Designing a minibinder for a PPM-type phosphatase domain

The target was a PPM-type phosphatase domain-containing protein from Hypocreomycetidae.

Target sequence: MRFKGGSTASVALLSTPTPTPFWHPSAHATLMVAHVGDTRAILCDTSTGLATPGLANSRAFGDIESKRIGVSAEPEMTRLDMTPAQFSFLVLCSDGVSGTLSDQEIVDIVKEAKTPDQGARDVVNLATEISTNGDNATCLVVRLGGWERRSEGGLGSLGTKEVRDMRRAEALDPRRGKR

Starting binder sequence: MFPFESREDMIEEYREEGFEVEEDPEFPNIYTARRPEDSLLKIILLFADDDSNPVVFAAVAKS

The predicted pose of the binder on its target:
């Protein structure tokens, strides 16, 4: 399965070693992200409820210039292997979202939503309500094996809720929040 | 809220909200939702074949 975001063709691929769908709670899956330009990939860790950047680990071998690639000659793919239900969902979003909302705010909104589409709509709605520059906003939410448990980790959606509510109220207040 | 969250139930909810929902002509299980009064909003839905897990993927864009 393949996703695109950002101003260049950023690609996220999800594959499974068996015919089990990647959103099934028992599925092992591999996430590969290439060319993450001005888009952002965020995972929600099922057990902690914390936002985890999708490929923020330091093992990105595509970063090797033409120098001694043989120093790390065991090229491990720029990828993330996911154990069953390790992550509850993946978010891909544009600058109009990530420049306005923090990773944890985005994840907490989706944890509140009943469905991936409602989560994506809620993220875009809040980002556009808070935004002062009118940038386009795009949000993609992908169901993963831990989806049904997305609200069980940490504080569930409550981790950033007070901050999100305050930011929304300030943005909508004609006397104080809007420029 | 429905006892079973089927694809058909979710599409009907979108239509009750005023969306025009159309299946993609080339890719089964993919639908596009748009509202005439909000031409800057576009929603793309990918449904699972399984009746109990209707939406696998959703993309929302607002210009």
């Amino acid at each position: 399965m393949r996703f695109k975001g950002g101003s260049t063709a950023s690609v996220a691929l999800l594959s499974t070693p068996t015919p089990t769908p990647f959103w099934h709670p028992s599925a092992h899956a591999t996430l590969m992200v290439a060319h993450v330009g001005d888009t952002r990939a965020i995972l929600c860790d099922t057990s902690t409820g914390l936002a985890t950047p999708g490929l923020a680990n330091s093992r990105a071998f595509g970063d090797i210039e033409s120098k001694r690639i043989g120093v790390s000659a065991e090229p491990e793919m720029t990828r993330l292997d996911m154990t069953p239900a390790q992550f509850s969902f993946l978010v891909l979003c544009s600058d109009g979202v990530s420049g306005t909302l923090s990773d944890q705010e985005i994840v907490d909104i989706v944890k509140e939503a009943k469905t991936p589409d409602q989560g994506a709509r809620d993220v875009v709605n809040l980002a556009t309500e808070i935004s002062t520059n009118g940038d386009n906003a795009t949000c993609l939410v992908v169901r993963l094996g831990g989806w049904e448990r997305r609200s069980e980790g940490g504080l569930g959606s409550l981790g950033t809720k007070e901050v999100r509510d305050m930011r929304r109220a300030e943005a909508l207040d004609p006397r104080r929040g809007k420029r | 809220m429905f006892p079973f969250e089927s694809r058909e139930d979710m599409i009907e909810e979108y239509r009750e909200e005023g969306f025009e929902v159309e299946e993609d002509p080339e890719f089964p299980n993919i639908y596009t939702a748009r509202r005439p009064e909000d031409s800057l909003l576009k929603i793309i839905l990918l449904f699972a074949d399984d009746d109990s897990n209707p939406v696998v993927f959703a993309a929302v864009a607002k210009s």

All structures and outcomes described here are a model's predictions and have not been verified by experiment.

The first candidate carried Y14K and S63V. Y14, in the binder's first helix, hydrogen-bonded to the target's D117 and lay against D117 and R121, while the terminal S63 grazed the target's N136. The model said the pair greatly weakened the interface. It found no reliable binding pose, perhaps because lysine removed the aromatic ring and brought positive charge near R121.

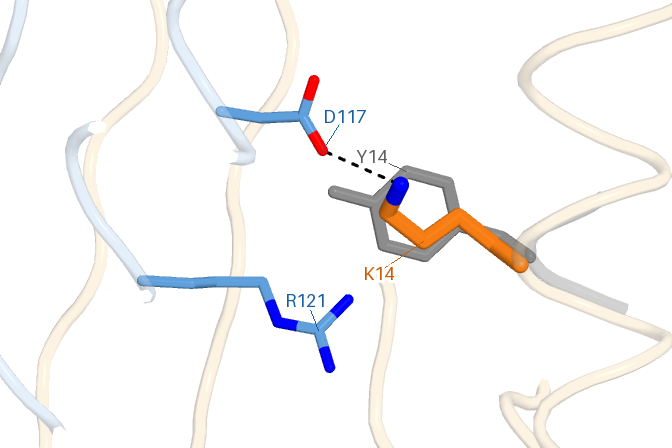
Y14K beside target D117 and R121, with the old side chain gray, the new one orange and target residues blue. Throughout, dashed lines are the polar contacts of just the one model drawn; the text follows the consensus of the predictions, so the two can differ.

The next candidate combined E17D, V55D and A58I. Helix residue E17 formed a salt bridge with the target's R121, and loop residue V55 touched its P116. A58, in the binder's fourth strand, rested on target D117 and shared backbone hydrogen bonding with V141. The resulting interface was plausibly far less stable. No dependable pose emerged; shorter reach at 17, charge at 55 or crowding at 58 could each have contributed.

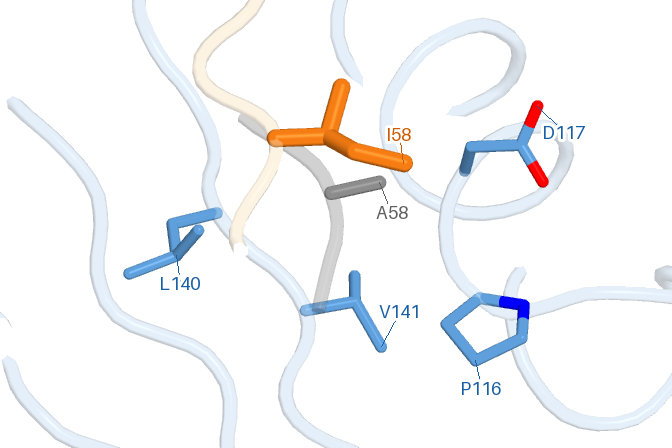
A58I with target P116, D117, L140 and V141.

V55F and A59L enlarged side chains that touched the target's P116 and L140, respectively. Introduced into the starting binder, they were a predicted setback for binding. F55 reached D117 as well as P116, and L59 stayed on L140, so the contacts alone did not explain the decline.

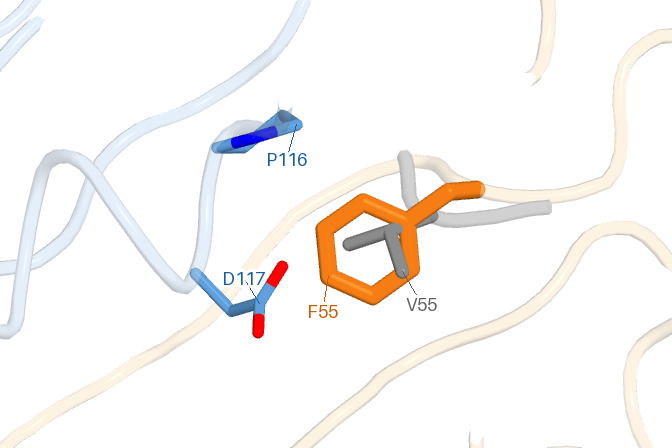
V55F with target P116 and D117.

V56I and A58E both altered the fourth strand. V56 nestled against the target's F22 and W23 and paired with the backbone of R143, while A58 sat on D117. The model said these mutations severely weakened the interface. The binder could not be placed reliably, possibly because glutamate at 58 would face the like charge of D117.

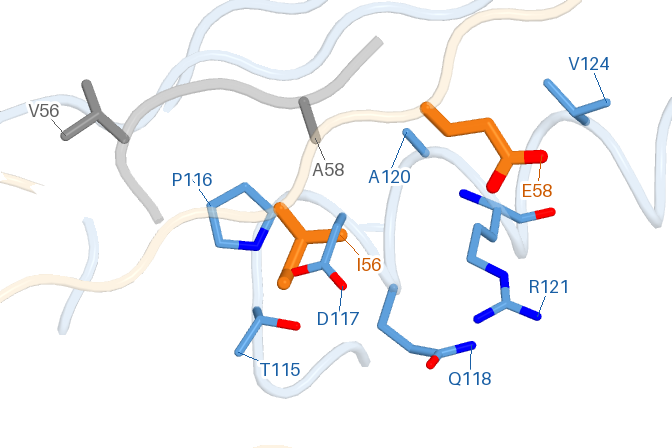
A58E and V56I, overlaid on the earlier pose, with target residues including P116, D117 and R121.

Another candidate joined Y14R, F19Y and A61G. Y14 engaged the target's D117 and R121, loop residue F19 leaned on R121, and strand residue A61 brushed A137 and T138. The interface afterward was plausibly much less stable. R14 formed a salt bridge with D117 but also approached the positive R121, while Y19 hydrogen-bonded to R121 and G61 kept only slight contact. Repulsion, loss of the ring at 14 or a floppier strand may have outweighed the new bonds.

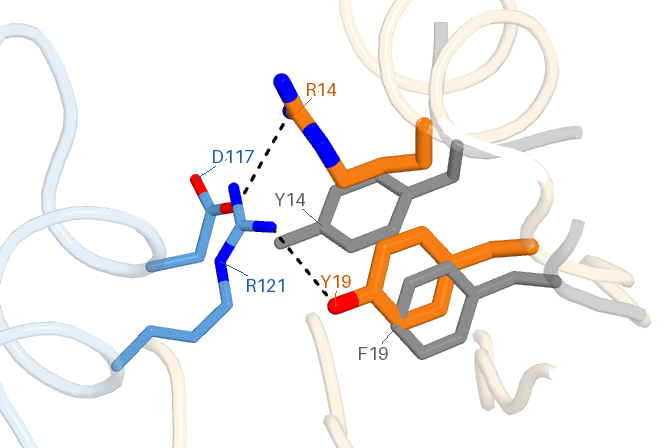
Y14R and F19Y with target D117 and R121.

F4Y and V55P changed two loop residues: F4 had no lasting target contact, and V55 touched the target's P116. Together they were a predicted improvement for binding, and this candidate became the current lead. Y4 still made no lasting contact, but the backbone of P55 hydrogen-bonded to target R143. The binder's A58 picked up P116, and its M10 left T115. Proline may have stiffened the entry to the fourth strand in a favorable shape.

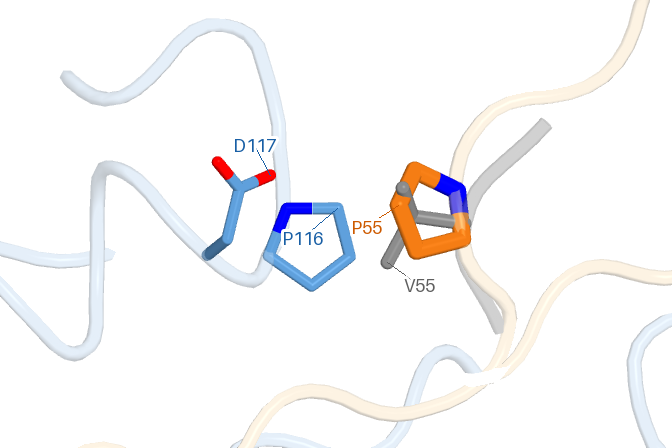
V55P with target P116 and D117.

A59H and S63N were then made in the current lead, where A59 touched the target's L140 and S63 skimmed N136. The model said they strengthened the interface, and both were carried forward. H59 remained on L140, N63 settled against N136, and the binder's P54 reached P116. Fuller packing along the strand and its end was a likely reason.

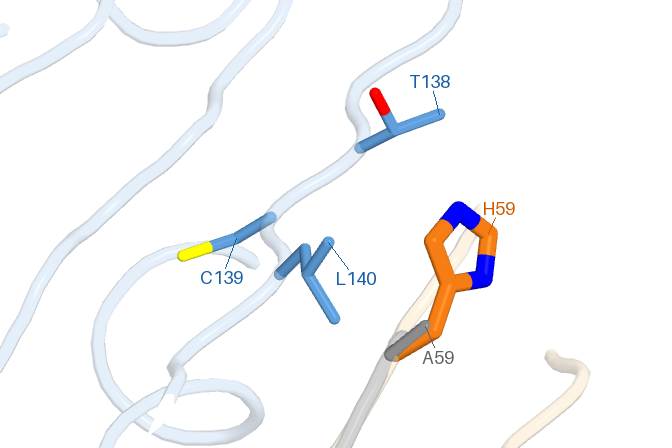
A59H with target T138, C139 and L140.

F2E and V56M replaced F2, a loop residue now resting on the target's T115, and V56, which met F22 and W23. The mutated interface was plausibly far less stable. E2 made no lasting contact, M56 kept W23 and its backbone pairing but lost F22, and the binder's P55 lost its hydrogen bond to R143. Flexible methionine may have fitted the aromatic patch poorly, though F2E could have shared the blame.

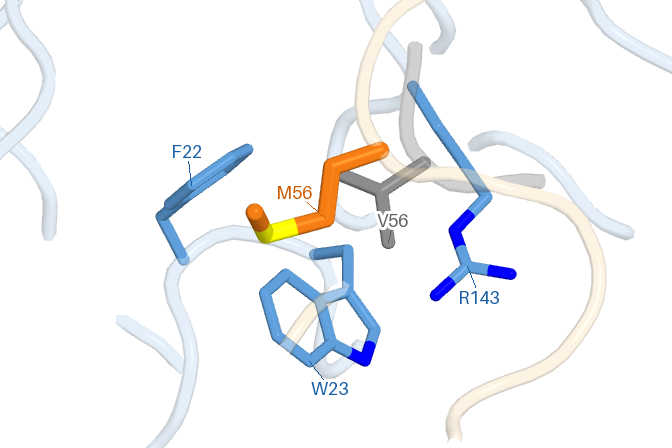
V56M with target F22, W23 and R143.

S39P, N53E and F57L came next. In the binder's loops, S39 had no regular target contact and N53 grazed the target's R143; strand residue F57 covered L140 and V142. Introduced together, the mutations were a predicted improvement for binding and gave a new current lead. E53 formed a salt bridge with R143 and a hydrogen bond to W23. L57 kept the same hydrophobic partners, P39 remained uninvolved, and P54 left P116. Glutamate's charge and reach offered the clearest explanation, although it was not tested alone.

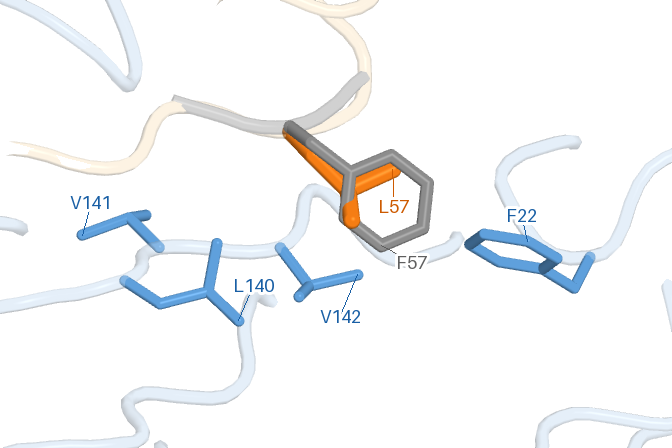
F57L with target F22, L140, V141 and V142.

Y14P, V56M and V60A changed Y14, on the target's D117 and R121, V56, on F22 and W23, and V60. This strand residue packed against the target helix at A120, R121 and V124 and paired with the backbone of C139. The model said the combination sharply weakened the interface. No trustworthy pose remained. Proline could have disrupted the binder's helix, and alanine could have left a cavity against the target's.

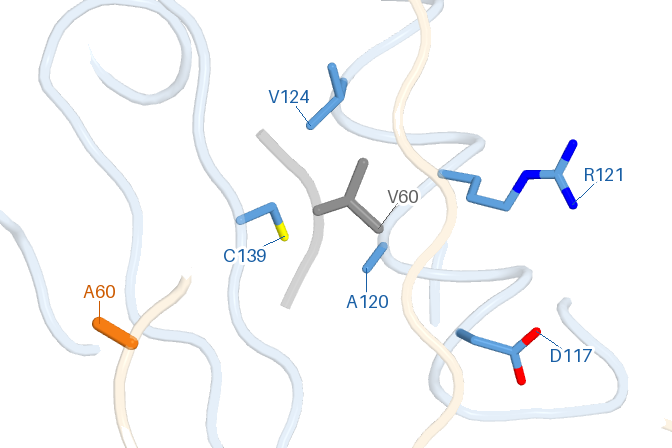
V60A, overlaid on the earlier pose, with target D117, A120, R121, V124 and C139.

M1A and F19Y altered M1, whose backbone hydrogen-bonded to the target's E148, and F19, which lay on R121. The interface was plausibly about as stable as before, and the current lead was retained. Both contacts survived, probably because one needed only backbone and the other kept its ring. The binder's R35 also ceased to sit near R121, without evident benefit.

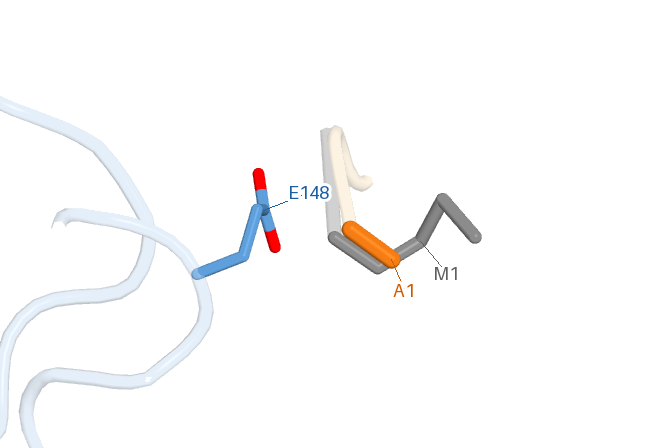
M1A with target E148.

R35Q and V56F replaced a loop arginine close to the target's like-charged R121 and the valine on F22 and W23. In this binder they were predicted to be a neutral change for binding and were not kept. Q35 had no lasting target contact, while F56 preserved the aromatic packing and backbone pairing. The repulsion at 35 may have been minor, and the patch apparently had room for a ring.

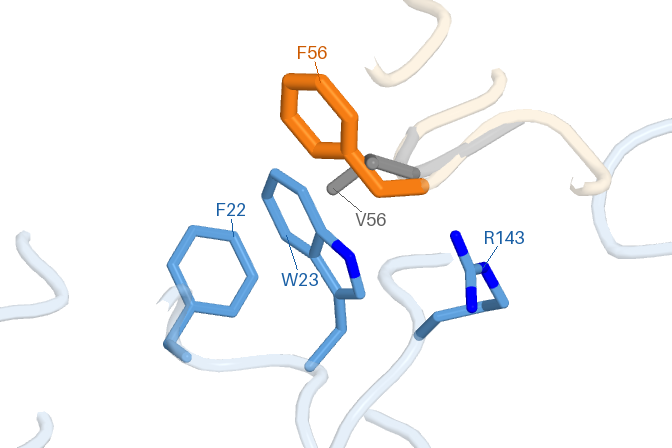
V56F with target F22, W23 and R143.

A further candidate combined Y14S, I43E and V56F. Y14 held the target's D117 and R121, I43 in the third strand pressed on R121, and V56 touched F22 and W23. The model said these mutations weakened the interface. F56 again kept its contacts, but S14 lost its hold. E43 bridged to R121 while approaching the negative D117, and the binder lost both M10's contact with D117 and E17's salt bridge. The damage therefore probably arose at 14 or 43.

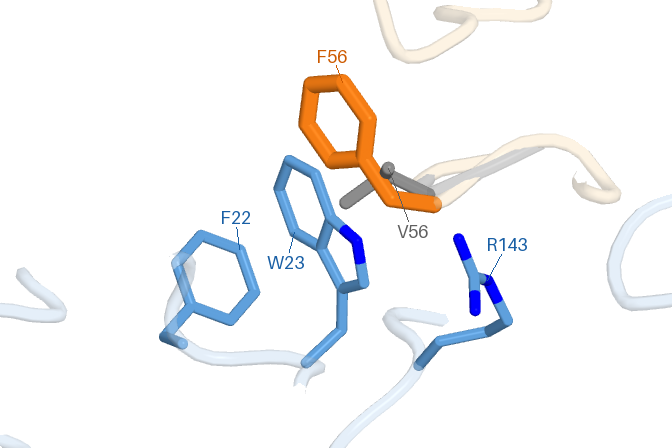
V56F with target F22, W23 and R143.

E53A, L57V and K62M changed residues that bonded to the target's W23 and R143, covered L140 and V142, and paired with the backbone of A137, respectively. The resulting interface was plausibly much less stable. The model gave no reliable pose. Losing the salt bridge and shrinking the hydrophobic cover were both reasonable causes, and a role for K62M could not be excluded.

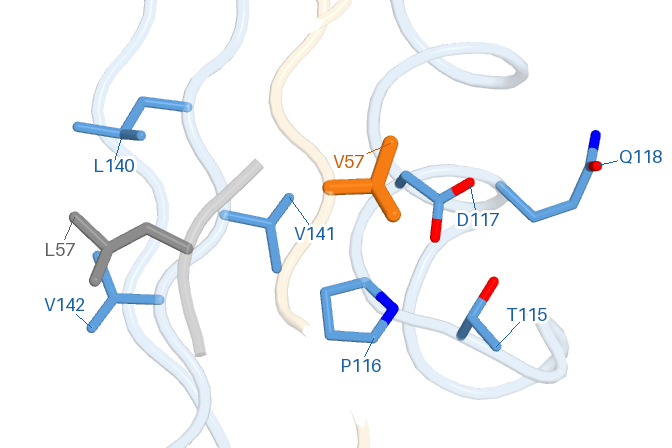
L57V, overlaid on the earlier pose, with target residues including L140, V141 and V142.

F2P, V56I and A61Q replaced residues resting on the target's T115, its F22 and W23, and its T138, respectively. Introduced into the current lead, they were a roughly neutral change for predicted binding and were not adopted. I56 kept valine's contacts, which pointed toward A58E in the earlier pairing, and Q61 only brushed A137 and T138. The binder's first three residues let go of the target, but Y4 gained packing on K114 and T115 and a hydrogen bond to W147, perhaps compensating.

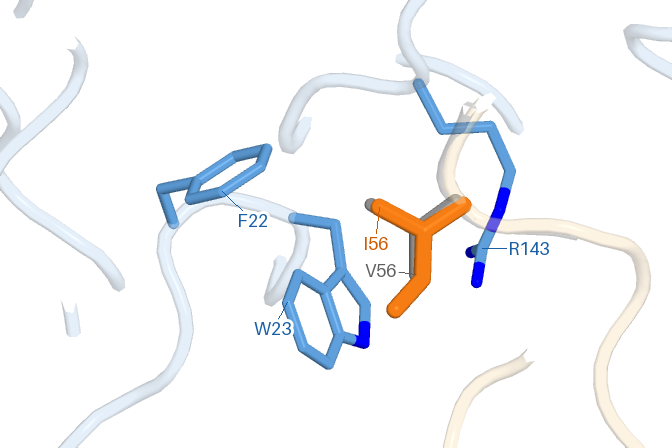
V56I with target F22, W23 and R143.

The best design overall carried F4Y, S39P, N53E, V55P, F57L, A59H and S63N. Its modelled interface was confident, and it was predicted to bind far better than the starting binder.

Final binder sequence: MFPYESREDMIEEYREEGFEVEEDPEFPNIYTARRPEDPLLKIILLFADDDSEPPVLAHVAKN

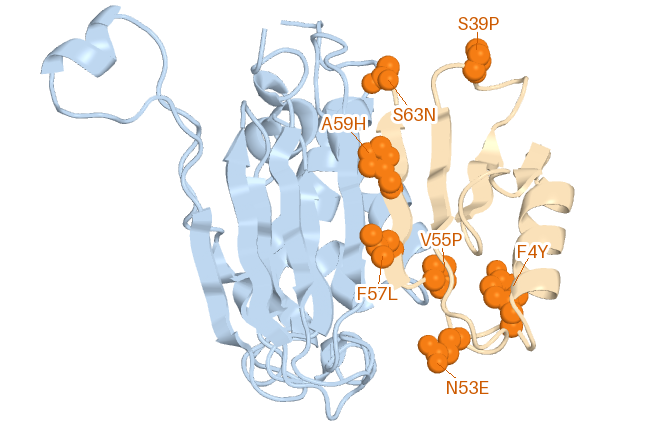
The final complex, with the target pale blue, the binder pale orange and side chains differing from the start as orange spheres.

The predictions favored a binder whose fourth strand paired with the target backbone from A137 to R143. Along that strand, they favored valine, isoleucine or phenylalanine at 56 for the target's F22 and W23, leucine at 57 over L140 and V142, a small alanine at 58 beside D117, and valine at 60 against the target helix. The best design also had proline at 55 and glutamate at 53 engaging R143, histidine at 59 on L140, and asparagine at 63 on N136.

Around the target's oppositely charged D117 and R121, the predictions favored keeping the binder's Y14, E17 and I43, with an aromatic ring at 19. They disfavored candidates that replaced Y14, put methionine at 56, enlarged 58, shrank 57 below leucine or 60 below valine, or placed a new charge where it could meet a like charge on the target. Because mutations always came in groups, these preferences remained inferences for any single position.